Engineer: A lone phenylalanine is the only aromatic residue at this site on the target, a Kickxellaceae sulfur carrier for molybdopterin biosynthesis. The binder is a nanobody, and each chain is numbered sequentially.

Target: MVSVKVLYFASARDAAKNLEYETVTLSEDTGPRMTSVVDAITRRHPGLAAVLQTAAFSHNQVYCSGDDLEDIQVKDGDEIGIIPPVSGG

Starting nanobody: QVQLVESGGGLVQAGGSLRLSCAASGFTVSDHTMYWYRQAPGKEREWVAAIIVVFDSTRYADSVKGRFTISRDNAKNTVYLQMNSLKPEDTAVYYCNVPVDSDYDVIRYYWGQGTQVTVSA

Predicted complex (target, then binder):
Amino acid sequence: MVSVKVLYFASARDAAKNLEYETVTLSEDTGPRMTSVVDAITRRHPGLAAVLQTAAFSHNQVYCSGDDLEDIQVKDGDEIGIIPPVSGG
Amino acid sequence: QVQLVESGGGLVQAGGSLRLSCAASGFTVSDHTMYWYRQAPGKEREWVAAIIVVFDSTRYADSVKGRFTISRDNAKNTVYLQMNSLKPEDTAVYYCNVPVDSDYDVIRYYWGQGTQVTVSA
């Protein structure tokens, strides 16, 4: 089993029932993909679908884009950040 | 219960084409991200393609980009992998795969039994 911690920032937290984070557990033994995690959190929190279209992502504090998610496999203890753009004041 | 059944594999000469099918039951293919993987003899299973629900998009491994196309037919609850310009390196057992979220906050991955693709020089 692989457990990852999803961190919700700004409007992502609003869309995720005000959770600061959520644990996602995967029973896959062949390198589960970050896109599986993203799909799961969207199913759990439908309001995230719009947020995710423009959000940045982090994997263990390393920035990545939505176009690169399919290349990323998660391992036990990983952290994934959902980082929407903030409006400029 | 979730089941995936792959078909359409076979022997084909290099440069040829095959279309693989993954018939799904126990869930609706339009509601779930789905993957194709492959495993060549003596190698680890590798990701090939994805059809991603949240982004309404498809993605491919670099080794197949431009040659393979993943698609779905919602009426038949089936996902396809169109493989063109096949190379001997594409020889593998091909698996479709679906992660399904459960009420226990656990994503379970389901696999088909696979279909053999053999590309001769």

Analyst: The structures are models, and every effect on binding is computed from them, not measured. The binder's CDR2 reaches that phenylalanine, F57, while CDR1 faces the target helix bearing D39 and CDR3 runs along the target's V24 to S27.

Engineer: What does R108→H in CDR3 do?

Analyst: It is predicted to be neutral. The arginine only grazes target S27, whereas histidine rests against it and forms a hydrogen bond. That brings no evident gain, so the starting design stays.

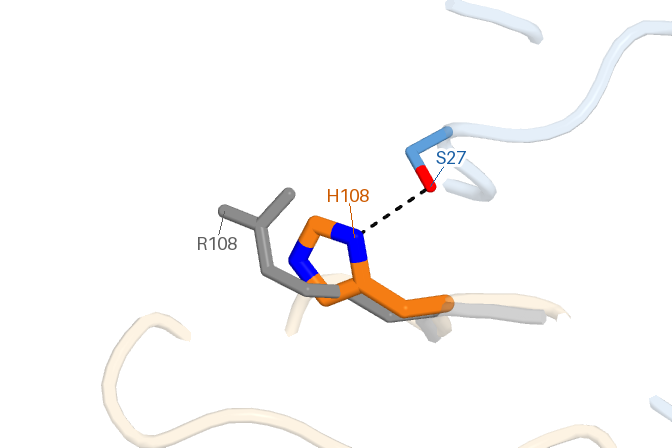
R108→H beside target S27, with the old side chain gray, the new one orange and target residues blue. Dashes in these pictures mark polar contacts in a single prediction; the description keeps to bonds found in a majority of the models.

Engineer: And R108→S?

Analyst: Predicted affinity is about the same. Serine also just brushes target S27, and a new backbone hydrogen bond between binder D105 and target T25 makes no apparent difference.

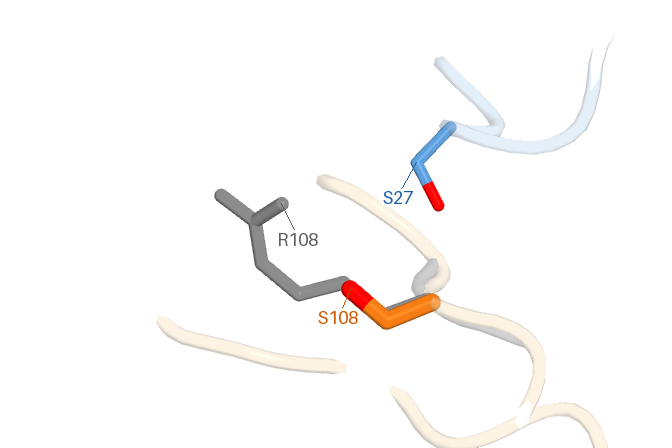
R108→S beside target S27.

Engineer: What about F55→V in CDR2?

Analyst: It is predicted to weaken binding greatly. The binder's phenylalanine lies against target V38, L52, F57 and L69, and the variant has no reliable pose. Valine is probably too short to fill that hydrophobic patch.

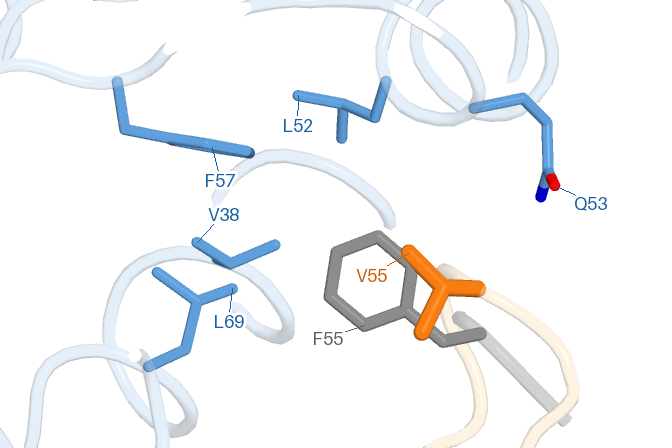
F55→V with target V38, L52, Q53, F57 and L69.

Engineer: Suppose T33→L and Y35→W in CDR1 come together with I107→E in CDR3.

Analyst: The combination is predicted to be strongly deleterious, and its placement is uncertain. Originally, binder T33 hydrogen-bonds to target D39, and binder Y35 to target T35 and S36. Binder I107 contacts target V24, L26 and A40, nonpolar surroundings for a charge. Any of the changes could be responsible.

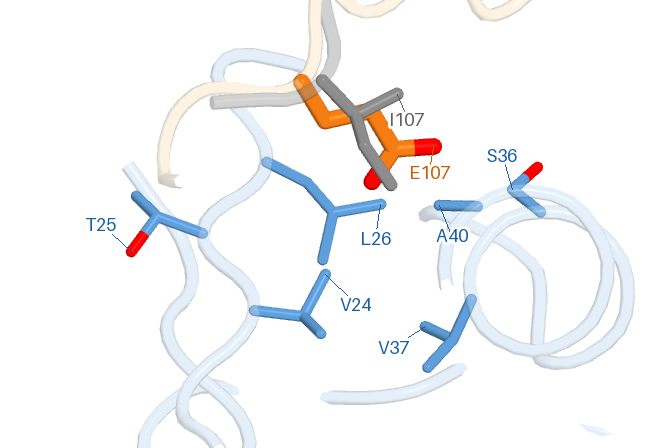
I107→E, with the variant laid onto the earlier design's pose, near target V24, T25, L26, S36, V37 and A40.

Engineer: How does R108→K compare?

Analyst: It performs on a par with the starting design in silico. Lysine keeps the positive charge and the faint contact with target S27. With histidine and serine also tolerated, this position seems to contribute little.

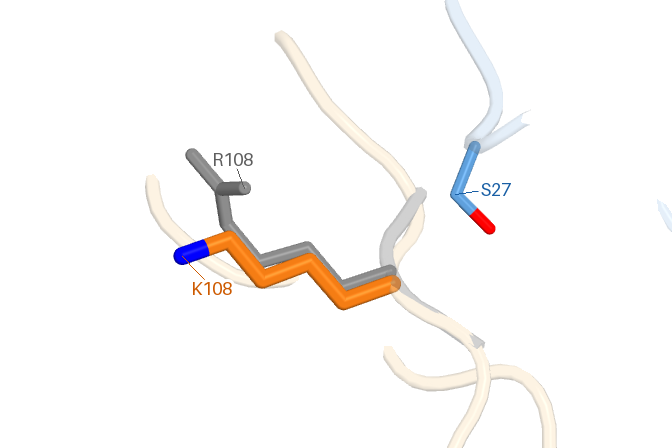
R108→K beside target S27.

Engineer: And its neighbor, with Y109→L?

Analyst: Predicted affinity is far lower. The tyrosine lies against target L26 and P32 and hydrogen-bonds to target S36. The leucine variant cannot be placed with confidence, perhaps because this surface needs a broad, flat ring.

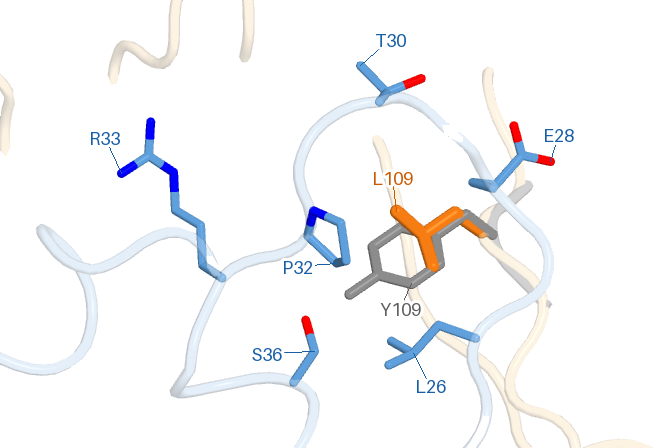
Y109→L with target L26, E28, T30, P32, R33 and S36.

Engineer: What happens with R59→L in CDR2?

Analyst: It is predicted to diminish binding. The arginine makes salt bridges with target D67 and E70, which leucine cannot do. Losing that charge pairing is a plausible cause, though the variant's pose is uncertain.

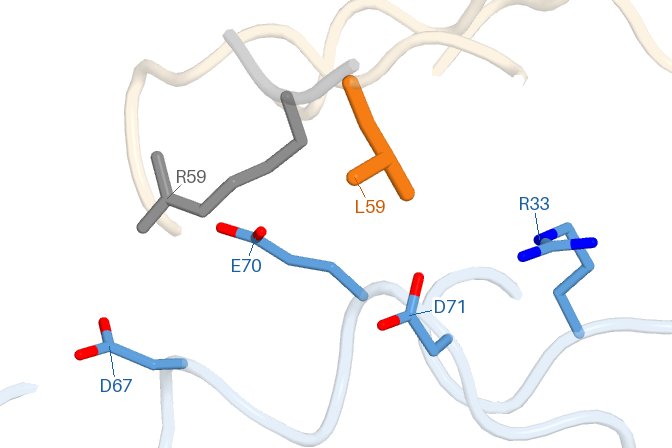
R59→L with target R33, D67, E70 and D71.

Engineer: What about V106→I in CDR3?

Analyst: Predicted affinity is essentially unchanged. Isoleucine keeps valine's contact with target T25 and also reaches target M1, to no clear benefit. The starting design is still the best design so far.

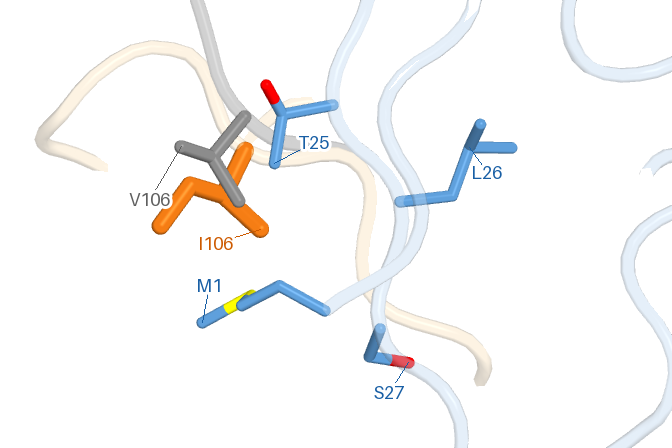
V106→I with target M1, T25, L26 and S27.

Engineer: Now take H32→Y in CDR1 with R108→H and Y109→F.

Analyst: Together they are predicted to boost binding, making this the best design so far. Binder Y32 settles against target R43, which histidine hardly reached, and binder H108 against target S27. Binder F109 loses the hydrogen bond to target S36 but touches that residue along with L26, E28 and P32. Elsewhere, binder V106 meets target S27, and binder D101 loses its salt bridge to target R44. This variant cannot apportion the credit, although R108→H alone was neutral.

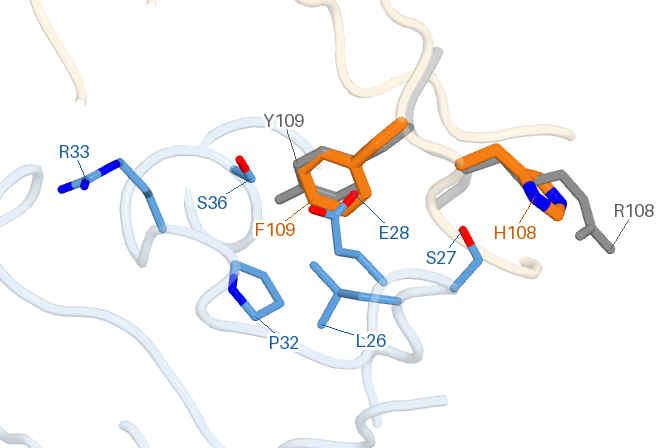
Y109→F and R108→H with target L26, S27, E28, P32, R33 and S36.

Engineer: On that design, what does D101→E in CDR3 do?

Analyst: The change is predicted to be neutral and is not kept. The aspartate now pairs with target R43, while the longer glutamate lies along target R44 and pairs with it instead. One salt bridge replaces another.

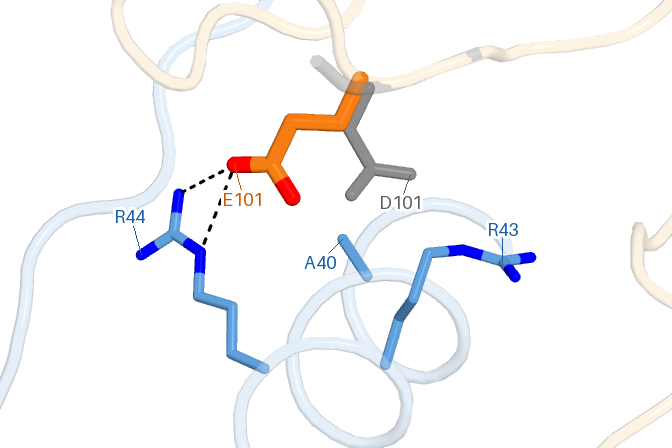
D101→E with target A40, R43 and R44.

Engineer: And T33→Y?

Analyst: It underperforms by a wide margin in silico. The binder's threonine sits against target D39, hydrogen-bonding through both side chain and backbone. No trustworthy pose emerges with tyrosine, whose ring may be too bulky this close to the helix.

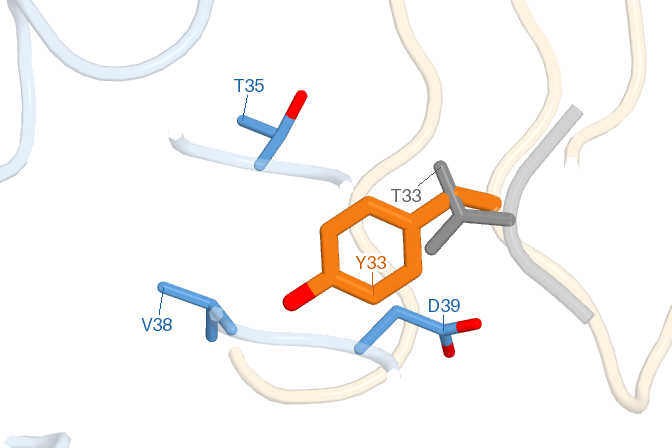
T33→Y with target T35, V38 and D39.

Engineer: How does I107→V fare?

Analyst: Predicted affinity is higher, and this becomes the best design so far. Valine keeps the backbone hydrogen bonds to target T25 and S27 and the contact with L26, but gives up target V24 and A40. The contacts do not explain the gain. Possibly a smaller side chain lets the paired backbones sit more comfortably.

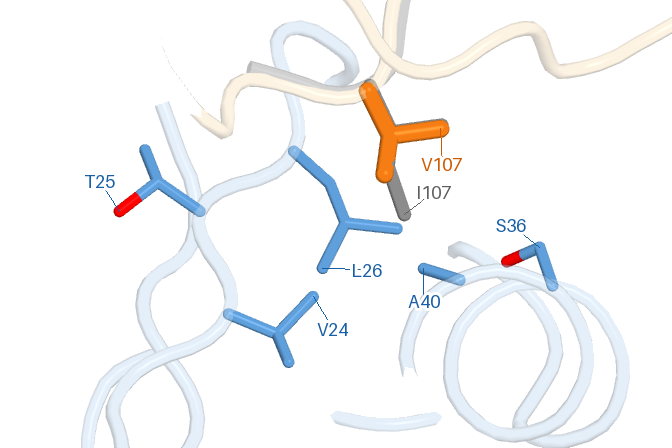
I107→V with target V24, T25, L26, S36 and A40.

Engineer: What if F109→Y restores the hydroxyl?

Analyst: That is predicted to weaken binding, so phenylalanine stays. Tyrosine keeps the contacts with target L26 and E28, adds P32 and hydrogen-bonds to target S36, as binder Y35 now does too. The hydroxyl may cost more to strip of water than its bond repays. This suggests that Y109→F helped in the earlier combination.

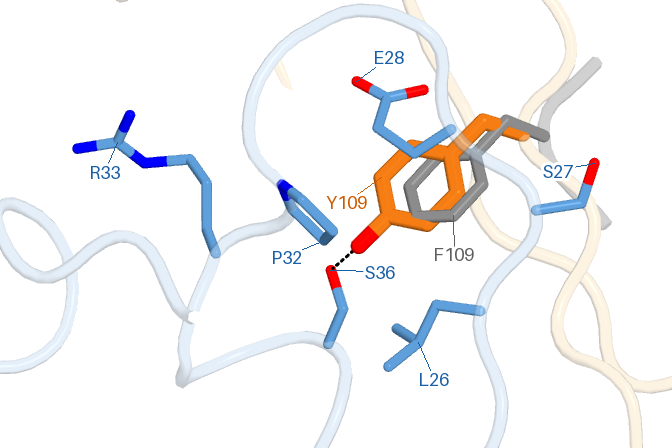
F109→Y with target L26, S27, E28, P32, R33 and S36.

Engineer: What about D101→E again, now with V107 in place?

Analyst: Here it is predicted to be beneficial, and it joins the best design so far. The salt bridge again moves from target R43 to R44, but this time binder T33 also gains contact with target D39, and binder V54 with target A49. A subtle reseating may explain the difference, so a neutral change can merit another try in a new background.

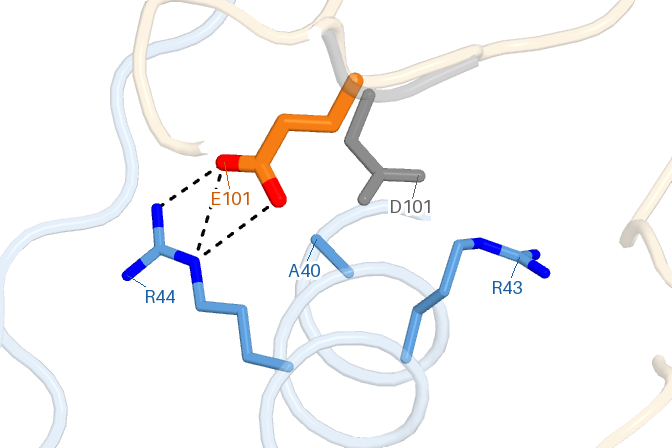
D101→E with target A40, R43 and R44.

Engineer: And T33→N?

Analyst: Predicted affinity is lower. Asparagine still touches target D39, but trades threonine's hydrogen bonds to it for one to the backbone of target T35. Despite new contacts elsewhere, binder Y35 loses its hold on target R33 and S36, and binder I52 leaves target E70. Being polar is apparently not enough here.

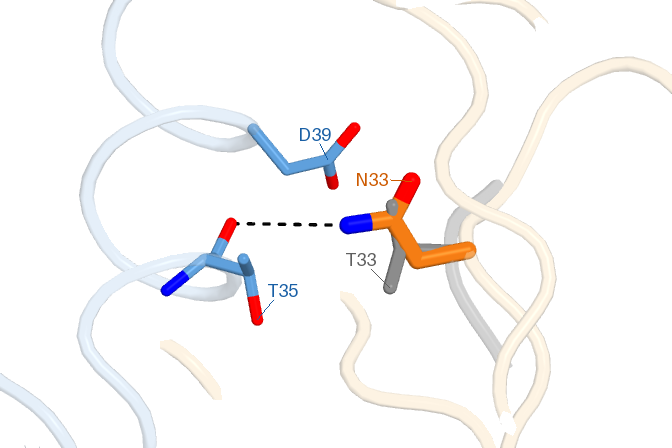
T33→N with target T35 and D39.

Engineer: What does P99→H in CDR3 do?

Analyst: It is predicted to diminish binding sharply. Histidine keeps proline's contact with target S36 and adds a hydrogen bond. However, binder T33 loses its close fit against target D39, binder Y35 its bond to the target S36 backbone, and binder I52 its contact with target E70. The larger ring may displace its neighbors, or the loop may need proline's rigidity.

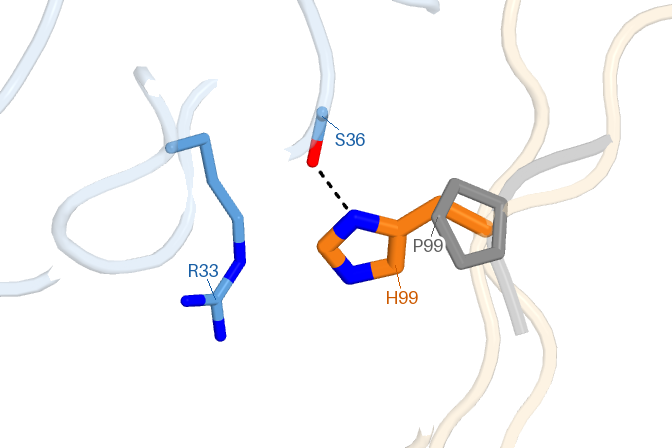
P99→H with target R33 and S36.

Engineer: Consider I52→E and R59→P in CDR2, together with V107→L.

Analyst: This variant is predicted to be highly deleterious. Binder E52 keeps isoleucine's contact with target T35 but loses E70, which may repel it. Binder P59 still touches target E70 but forfeits the salt bridges to D67, E70 and D71. Binder L107 retains the backbone pairing and adds target S36 and A40, while binder D31 loses its bond to target R43. A charge mismatch with the acidic patch is plausible, but no single change can be blamed.

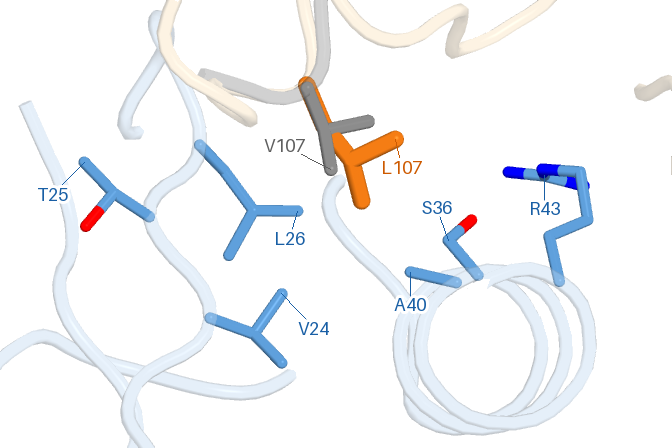
V107→L with target V24, T25, L26, S36, A40 and R43.

Engineer: What about D105→G in CDR3?

Analyst: It is predicted to strengthen binding and is carried forward. The aspartate scarcely reaches target T25, and glycine only skims target T25 and R44. Binder F55 also loses target L69, so the contacts offer no explanation. Glycine may let the loop turn with less strain.

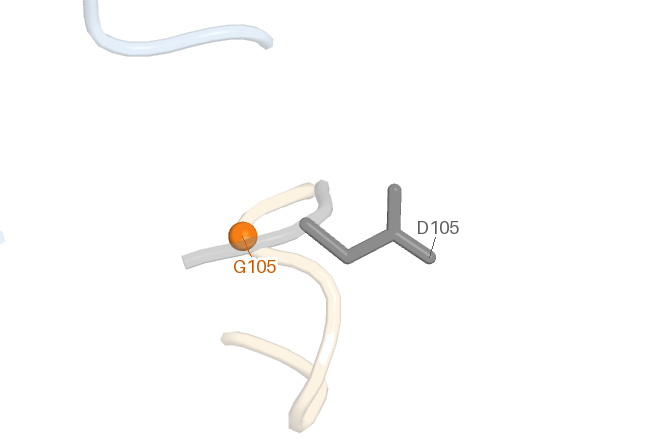
D105→G, with no target residue close enough to be drawn.

Engineer: And Y35→H?

Analyst: Predicted affinity is much lower. The binder's tyrosine lies against target R33 and hydrogen-bonds to target T35 and the S36 backbone. The shorter histidine bonds to target E70 instead. Binder F55 regains target L69 but loses V38 and E70, and binder V54 leaves target A49. Tyrosine's reach probably helps hold both loops in position.

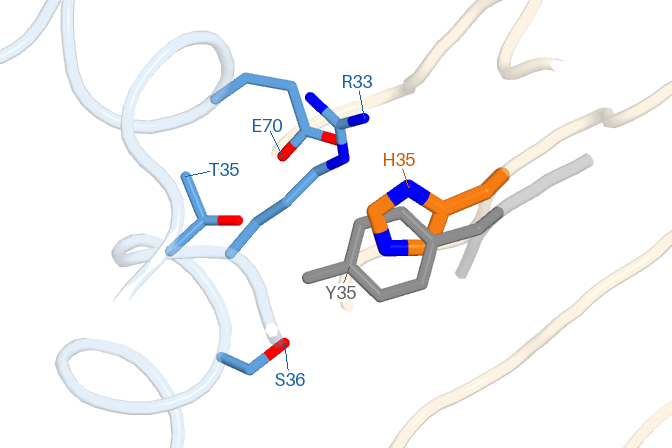
Y35→H with target R33, T35, S36 and E70.

Engineer: Which design is best overall?

Analyst: The one carrying H32→Y, D101→E, D105→G, I107→V, R108→H and Y109→F. Its predicted affinity is far higher than the starting design's, and its interface is modelled with confidence, though real binding is unknown.

Final nanobody: QVQLVESGGGLVQAGGSLRLSCAASGFTVSDYTMYWYRQAPGKEREWVAAIIVVFDSTRYADSVKGRFTISRDNAKNTVYLQMNSLKPEDTAVYYCNVPVESDYGVVHFYWGQGTQVTVSA

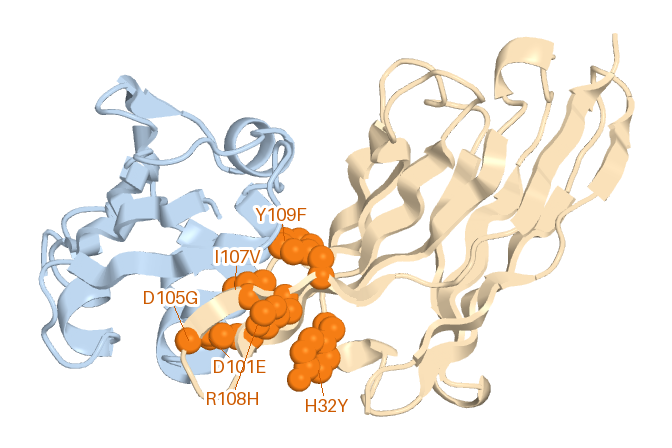
The final complex, with the target pale blue, the binder pale orange and side chains that differ from the start as orange spheres.

Engineer: What does this target want from a binder?

Analyst: The predictions favor an aromatic ring at binder position 55, against target V38, L52 and F57, and another at 109, against target L26 and P32, where phenylalanine beats tyrosine. Between these patches, they favor binder T33, Y35 and P99 along the target helix bearing S36 and D39. Charges are best matched, with binder R59 facing the target's acidic patch around E70 and binder E101 facing target R44.

In CDR3, they favor a compact valine at 107, its backbone paired with target T25 and S27, and glycine at 105. Binder Y32 lies against target R43, though its own contribution is not isolated. Position 108 is tolerant, and 106 accepts valine or isoleucine.

They disfavor smaller aliphatic side chains at binder 55 or 109, larger residues at 33 or 99, histidine at 35 and loss of the charge at 59. An added hydrogen bond is no guarantee of a predicted gain, especially when neighboring contacts are lost.